Student: The target is protein-L-isoaspartate O-methyltransferase from Methanocella arvoryzae: MDRVPREEFVPEDVRPDAYYDTPLPIGHNQTISAPSMVAIMCQALDIREGNKVLEIGTGLGYHAAVMAVLAGASGVVYTVERIPELADMARSVLSRLGFDNVKVFLRDGTEGLPDFAPYDRISVAAAAPDVPQPLVDQLKDPGRLVIPVGRYFQQLMLVEKKGGQIITTDKGGVAFVPLLGKYGFKGY

The starting nanobody, numbered sequentially along its chain, is: QLQLQESGPGLVKPSETLSLTCTVSGGSSNVRAGVWGWIRQPPGKGLEWIGHILAGEYTNYNPSLENRVTISVDTSKNQFSLKLSSVTAADTAVYYCARLPQYGVGDDPGAVRGQGTLVTVSS

Modelled complex:
């Protein structure tokens, strides 16, 4: 976590608050998750060196950068953002800070990123009504996926593939912005 | 240091609308960031989550109350508010505003809360 300067991934007017353990605004009705939330999700994913990681909801790239450090130089993080301005800002920050193993794509993240599937780990940074089936289909066996699920009460769900079986674990209550798209919410 | 203060009438007549405001000040106090919510404790009972608002826009309400609850923000005054319509004596409680954690929202009152304000529903 201390290898990724969080203040570089928030707007200038938010920088004084960068290290509070709370979500912060990044524009376009989006937030950067609290540092503790990022840590919990990374721990549940159990990212290993050399992993191929998919992230849905790049934001400004903080969570992707943390996962890139965990995956190491031999790993890669593919991250998907649907909002063009955020994708451009994330590319700029990630390039400036030398995160060359993070690749940002502009598209509807609810369909995943089939181009480079399957993935060792999938992290979703917004709440969906259910686990999108395309993401489960793009997950390796063995593999792990973390995603907030729910409209009213949101639960962080860990989805594991192992030996042809899918095991889902409820990791507790969370608060995330909605994941919009074909396999997400239609609007807010 | 983050500080929260509830304000509003302590007495509300049945069938009317309970209206409370939370004034937020100190560090990390921007109501357009974080998770801001309302909790209540009826006499002799445990804490009951009412609802919260994330990013000043995305509301989540207790399903048992959702038809009567509105939570909103006023960014110019750095405040957020609760409106609970059609109140009855069952809505008598100490009401707290809070900044809620992003992880563990429903499990632990690790929230930073105000001191609370008693609202009595009585004719």
């Amino acid at each position: 976590m201390d290898r990724v300067p969080r203040e570089e991934f928030v707007p200038e007017d938010v920088r004084p608050d960068a290290y509070y353990d709370t979500p912060l605004p990044i524009g376009h009705n989006q937030t950067i998750s609290a540092p503790s939330m990022v840590a919990i999700m990374c721990q549940a994913l159990d990212i290993r060196e050399g992993n191929k990681v998919l992230e849905i909801g790049t934001g400004l790239g903080y969570h992707a950068a943390v996962m890139a450090v965990l995956a190491g130089a031999s790993g890669v993080v593919y991250t998907v953002e649907r909002i063009p301005e955020l994708a451009d800002m994330a590319r700029s920050v990630l390039s400036r800070l030398g995160f060359d193993n993070v690749k940002v794509f502009l598209r509807d993240g609810t369909e995943g990123l089939p181009d480079f599937a399957p993935y060792d780990r999938i992290s979703v940074a917004a709440a969906a009504p259910d686990v999108p089936q395309p993401l489960v289909d793009q997950l390796k066996d063995p593999g792990r996926l973390v995603i907030p699920v729910g409209r009213y009460f949101q639960q962080l769900m860990l989805v594991e593939k192992k030996g042809g079986q899918i095991i889902t674990t409820d990791k507790g209550g969370v608060a995330f912005v909605p994941l919009l798209g074909k396999y997400g919410f239609k609007g807010y | 240091q983050l500080q929260l203060q509830e304000s509003g009438p302590g007495l509300v007549k049945p069938s009317e609308t309970l209206s409370l405001t939370c004034t937020v000040s100190g560090g990390s106090s921007n109501v357009r960031a974080g998770v801001w919510g309302w909790i209540r404790q009826p006499p002799g009972k445990g804490l009951e989550w009412i609802g919260h608002i994330l990013a000043g826009e995305y509301t989540n309400y207790n399903p048992s109350l959702e038809n009567r609850v509105t939570i909103s923000v006023d960014t110019s005054k750095n405040q957020f508010s609760l409106k609970l319509s059609s109140v009855t004596a069952a809505d008598t409680a100490v009401y707290y505003c809070a900044r809620l954690p992003q992880y563990g929202v429903g499990d632990d009152p690790g929230a930073v809360r105000g001191q609370g304000t008693l609202v009595t529903v009585s004719s």

Tutor: All structures and binding effects here are predictions, not experimental findings.

Student: The first trial is Y103F. In the binder's CDR3, Y103 lies against target M37, I40, K171 and V174 and hydrogen-bonds to K171's backbone. Would the variant outcompete the starting design?

Tutor: Plausibly not; they look evenly matched in the predictions. Phenylalanine keeps the packing without the hydrogen bond, suggesting that the ring matters more than the hydroxyl. The parent sequence changes only with an improvement, so Y103 stays.

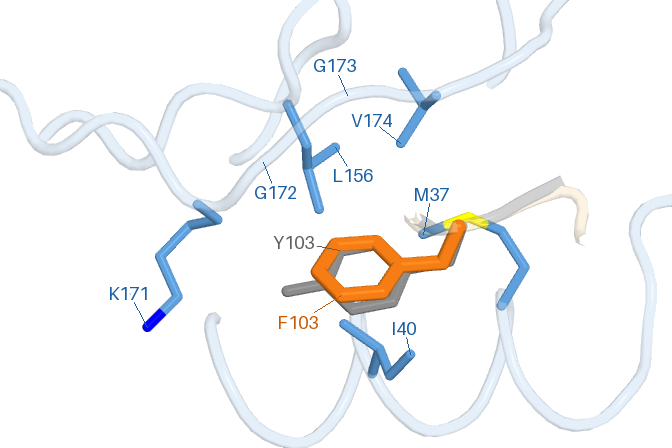
Y103F beside target M37, I40 and V174, with the old side chain gray, the new orange and the target blue. Each close-up shows one of several predicted models, with close polar atoms joined by dashes; the description keeps to bonds found in a majority of the models.

Student: Next come A33Y, Q102M and Y103F. Binder A33 touches target L24 and P25, while Q102 hydrogen-bonds to target S33 and the backbones of A34 and A175. Which way does binding move?

Tutor: Sharply downward, as predicted, with no reliable placement on the target. Methionine cannot replace glutamine's side-chain hydrogen bonds, a likely cause, though A33Y may contribute.

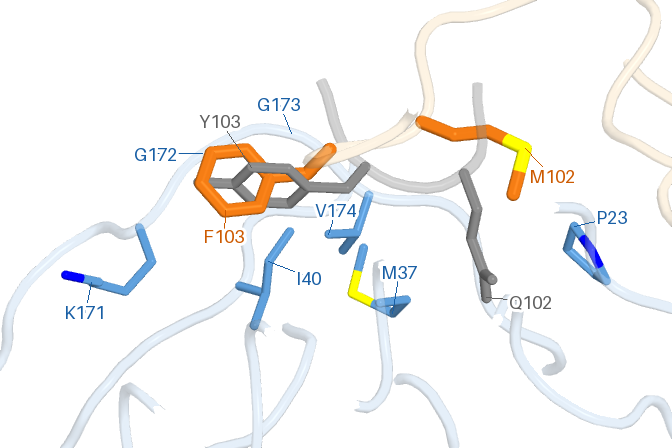
Y103F and Q102M near target P23, M37 and I40.

Student: Would I regret ordering Y58L with Y103V? In CDR2, Y58 contacts target V177, P178 and Y188 and hydrogen-bonds to N29's backbone.

Tutor: Probably; predicted binding gets far worse, and the pose is uncertain. Two aromatic rings give way to smaller side chains, so lost packing is plausible, but neither mutation is isolated.

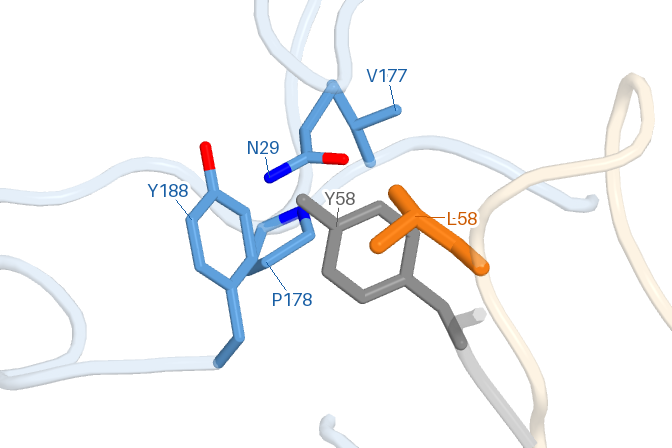
Y58L near target N29, V177, P178 and Y188.

Student: Take H52A, L54G and R99G. Binder L54 rests on target F176 and V177, while H52 and R99 only graze target A175 and T22, respectively. Would this beat the parent sequence?

Tutor: No, it is predicted to lose badly, with no dependable pose. Removing leucine probably costs hydrophobic contact, and the other two residues may support the binder's loops.

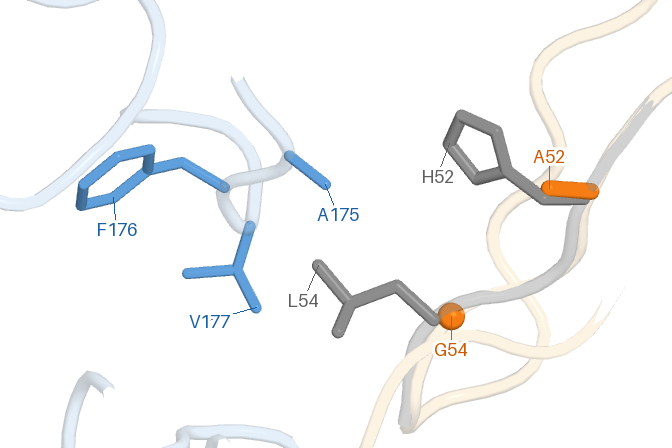
L54G and H52A, laid onto the parent's pose, near target A175, F176 and V177.

Student: What direction does binding take with R32K, V35I and Y58S? In CDR1, R32 skims target P25 and V35 touches target A175; Y58 has its contacts around target N29.

Tutor: Upward: predicted binding improves, and all three carry forward. K32 forms a salt bridge with target D13, I35 meets target P23, and S58 makes little contact. Binder N30, G34 and A55 gain contacts with target D17, T22 and P25, respectively, so the loops may settle better together.

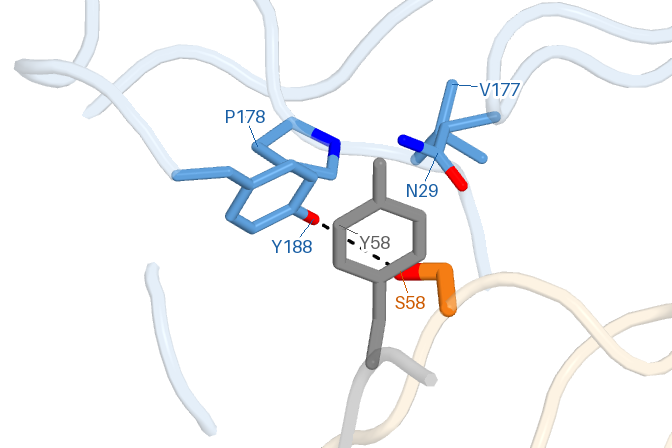
Y58S near target N29, V177, P178 and Y188.

Student: Is G106Y something I'd regret? This CDR3 glycine has no stable target contact.

Tutor: No, it improves predicted binding and joins the parent sequence. Tyrosine lies against target F153 and G173 and hydrogen-bonds to Q154's backbone. Covering that unused surface apparently outweighs losing binder N30's bond to target D17.

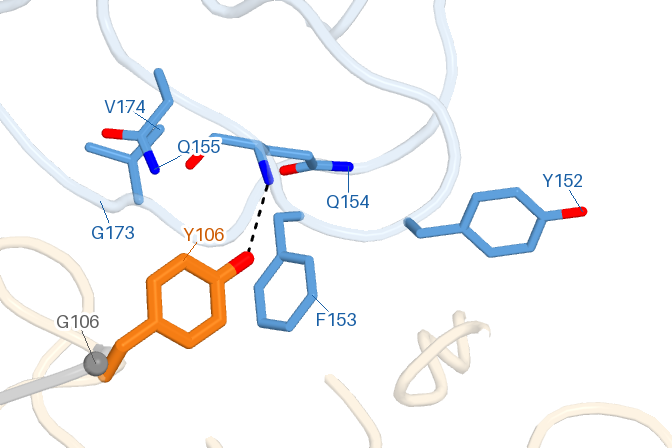
G106Y near target F153, Q154 and G173.

Student: Would K32R, S58Y and Y103F together outcompete that parent? K32 now only brushes target P25, S58 skims target F176 through P178, and Y103 retains its original contacts.

Tutor: Plausibly not; the predictions are about level. R32 pairs with target D13, Y58 regains its bond to target N29, and F103 keeps the packing. Losing the bond to target K171 and binder A55's contact with P25 may offset the gains.

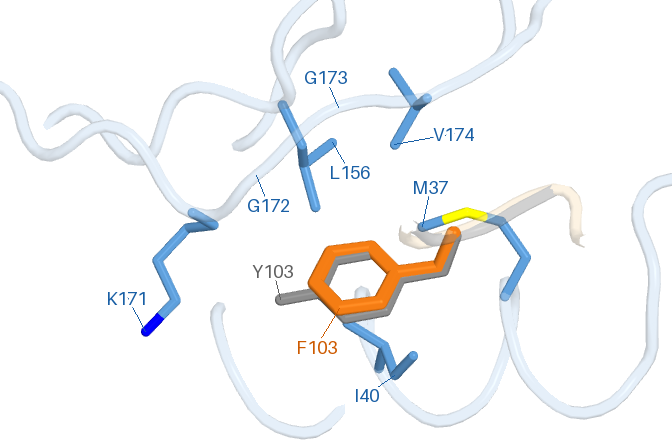
Y103F near target M37, I40, K171 and V174.

Student: How does binding shift with A33V and H52V? Binder A33 lightly touches target P23 through P25, and H52 now sits against target A175.

Tutor: Downward in the predictions. V33 adds packing around target V14, D17 and L24, but V52 loses A175, and binder N60 and Y106 each lose a hydrogen bond. Histidine may help seat the binder, though either mutation could be responsible.

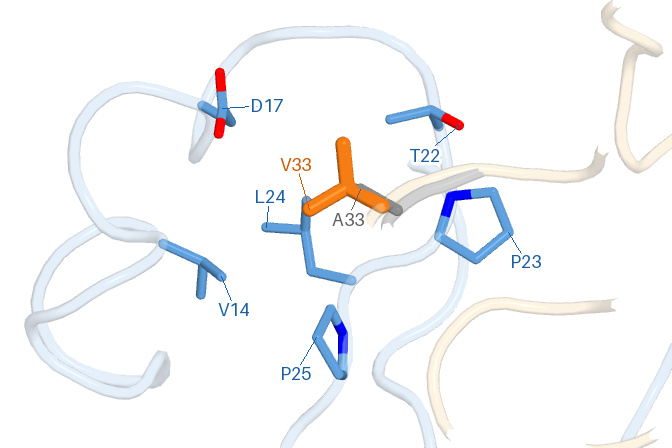
A33V near target V14, D17, L24 and P25.

Student: Would I regret S28M, N60T and Y106T? Binder S28 touches target Y20, N60 bonds to the backbones of target R151 and Y152, and Y106 covers target F153 and G173.

Tutor: Probably; computed binding gets worse. M28 still touches Y20, and the threonines keep some packing, but both lose their positions' bonds to the target backbone, perhaps for lack of reach.

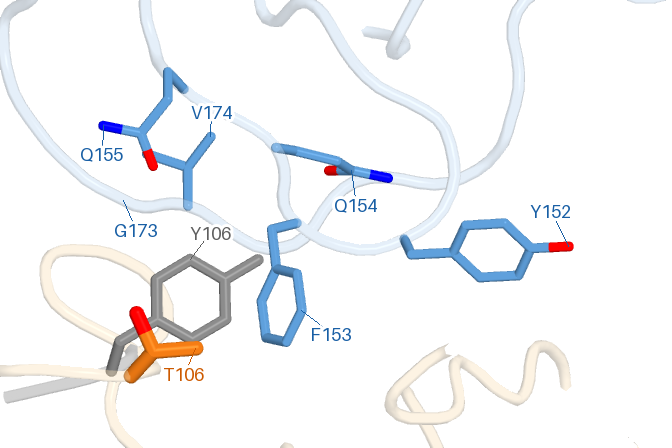
Y106T near target F153, Q154 and G173.

Student: Would K32R alone, replacing the lysine that brushes target P25, beat the parent sequence?

Tutor: Plausibly not; their predicted binding is similar. Arginine makes a salt bridge with target D13, but competition from water may leave little net benefit.

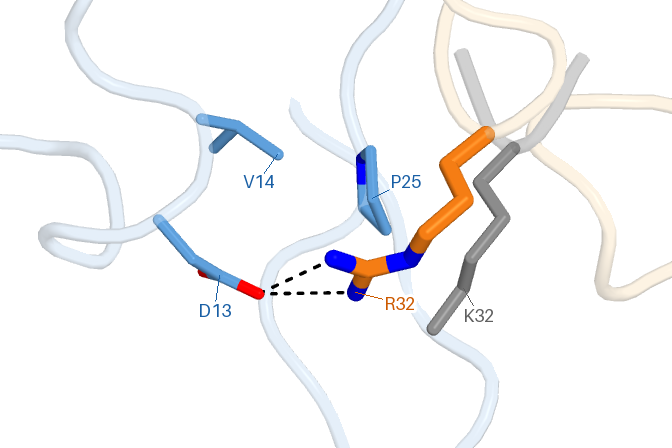
K32R near target D13, V14 and P25.

Student: Which way do G34F and L54F move binding? Binder G34 shares a backbone hydrogen bond with target P23, and L54 nestles against target P23, F176 and V177.

Tutor: Downward: modelled binding deteriorates. F34 keeps that bond and adds target Y20 and T22, while F54 trades P23 for target T31 and A175. These contacts don't explain the decline; the bulkier residues might strain the loops.

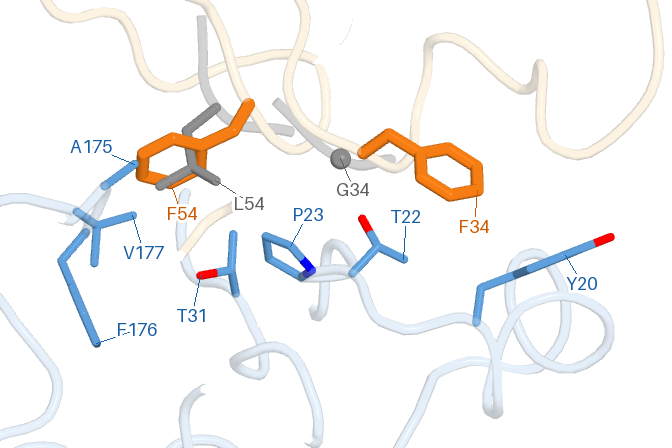
L54F and G34F near target Y20, P23, F176 and V177.

Student: Is S28W with L54Y an order I'd regret? It replaces the serine beside target Y20 and that same leucine.

Tutor: Probably; binding is predicted to weaken. W28 spreads across target Y20, T22 and L24 and hydrogen-bonds to D17, while Y54 bonds to target T31. Binder A55 loses target P25, hinting that the large rings displace their neighbors.

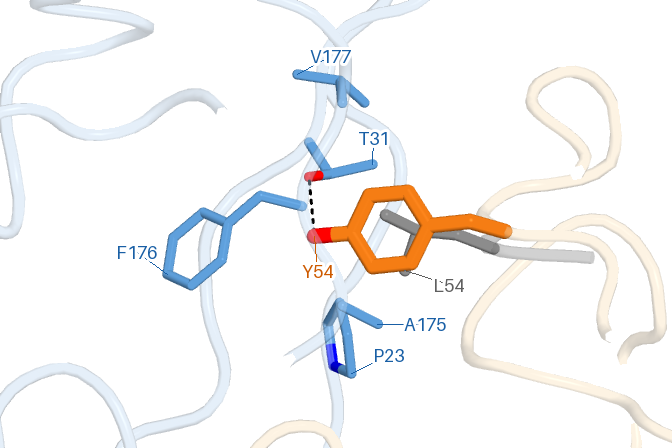
L54Y near target P23, T31, F176 and V177.

Student: Would A33Y with Y106N outcompete the parent sequence? A33 grazes target P23 through P25; Y106 has its ring on target F153 and its bond to Q154.

Tutor: No, it is expected to lose. Y33 gains packing and a hydrogen bond to target D17. N106 bonds to target Q155 but gives up the tyrosine's contacts, which may be the larger effect.

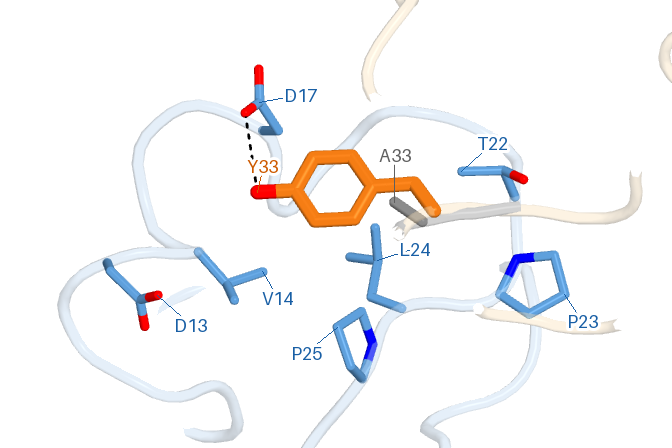
A33Y near target V14, D17, L24 and P25.

Student: Where does binding go with A55W, Y103L and Y106W? Binder A55 touches target P25, Y103 occupies the target's M37 and I40 patch, and Y106 lies on target F153.

Tutor: Steeply downward, by prediction. Both tryptophans keep their positions' packing, although W106 lacks the bond to target Q154. L103 touches only target G172, and binder L54 and N60 also lose contacts. Vacating the hydrophobic patch is a likely cause, consistent with the trial containing Y103V, but neither trial isolates it.

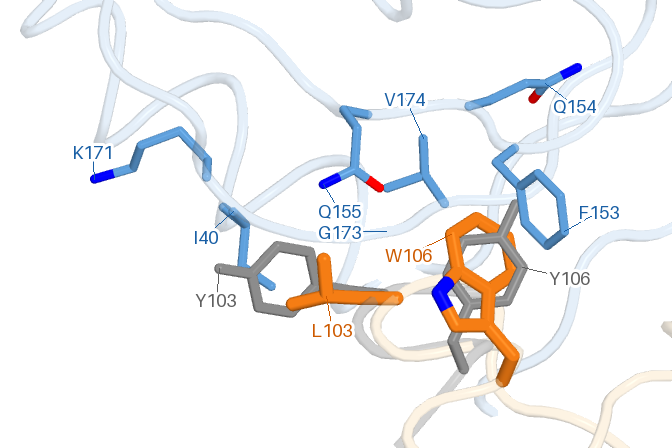
Y106W and Y103L near target I40, F153 and V174.

Student: Would I regret N30H? This CDR1 asparagine currently just reaches target D17.

Tutor: Not really; predicted binding is essentially unchanged, so N30 stays. Histidine's contact with D17 is equally faint, which probably explains the tie.

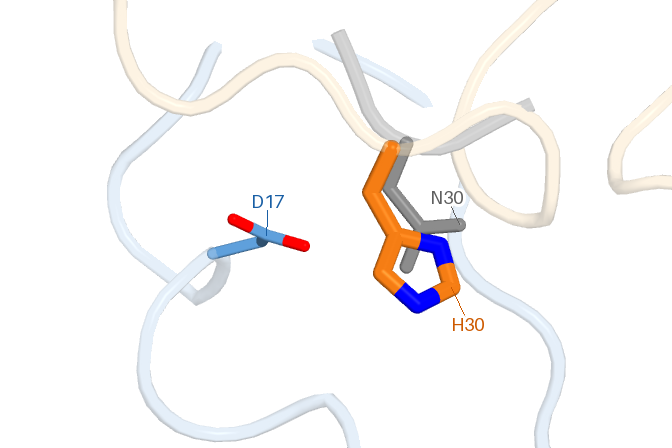
N30H near target D17.

Student: Would D108L with P109E beat the parent sequence? Neither CDR3 residue has a lasting target contact.

Tutor: Yes, the predictions suggest it would, and both carry forward. The new residues make no steady contact either, so the interface doesn't explain the gain. An effect on loop shape is possible.

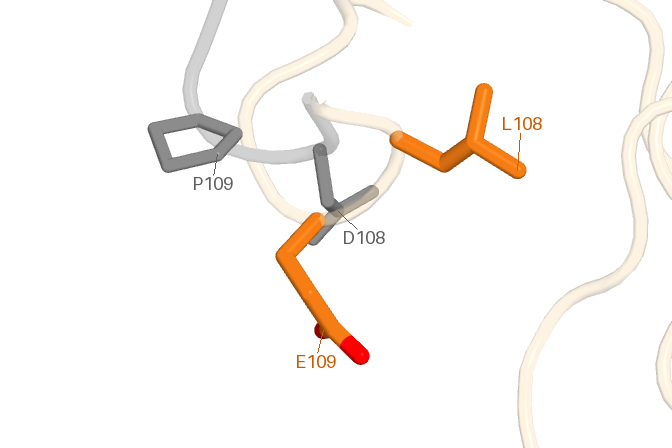
D108L and P109E, with no target residue close enough to draw.

Student: What is the direction for I35V with E57T? Binder I35 touches target P23, and E57 in CDR2 touches target N29.

Tutor: Upward: predicted binding improves, and both are kept. V35, the starting residue, contacts target P23 and A175, while T57 contacts target N29 and T31. Binder L54 also gains T31, and Q102 adds packing against A175. The smaller side chains may allow a closer fit, though their contributions can't be separated.

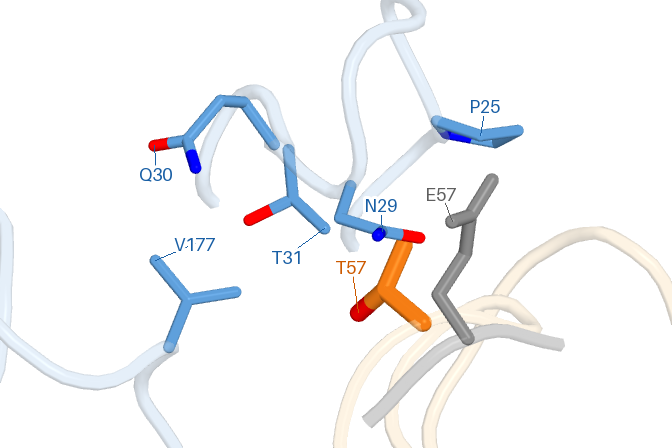
E57T near target N29, T31 and V177.

Student: Which design ranks best overall?

Tutor: The one carrying R32K, E57T, Y58S, G106Y, D108L and P109E. It has a confidently modelled interface and is predicted to bind far better than the start: QLQLQESGPGLVKPSETLSLTCTVSGGSSNVKAGVWGWIRQPPGKGLEWIGHILAGTSTNYNPSLENRVTISVDTSKNQFSLKLSSVTAADTAVYYCARLPQYGVYDLEGAVRGQGTLVTVSS

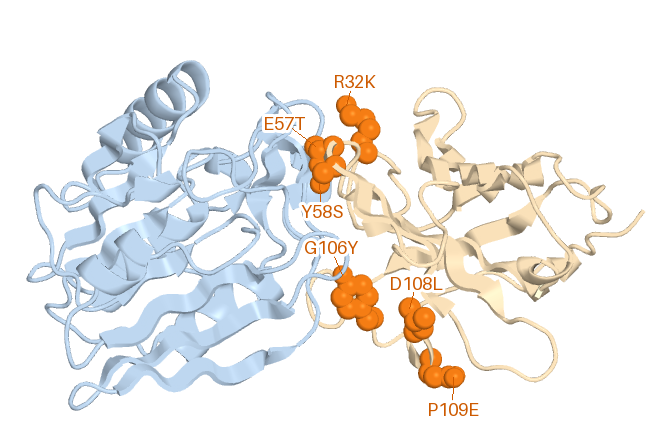
The final complex, target pale blue and binder pale orange, with side chains that differ from the start as orange spheres.

Student: What does this target want from a binder?

Tutor: The predictions favor a CDR3 with glutamine at 102 for hydrogen bonds, an aromatic ring at 103 against target M37, I40 and V174, and tyrosine at 106 against target F153. Between them, binder G104 and V105 bond backbone to backbone with target G173. L108 and E109 are favored as a pair, apparently indirectly.

In CDR2, they favor H52 against target A175, leucine at 54 on target F176 and V177, and N60 reaching target Y152's backbone, along with compact T57 paired with CDR1's V35. Lysine and arginine do equally well at binder position 32.

They disfavor variants that shrink binder 103 or 106, strip away L54, or put large rings at 28, 33, 34 or 54, although that evidence comes from combined mutations. Extra contacts alone do not guarantee better predicted binding.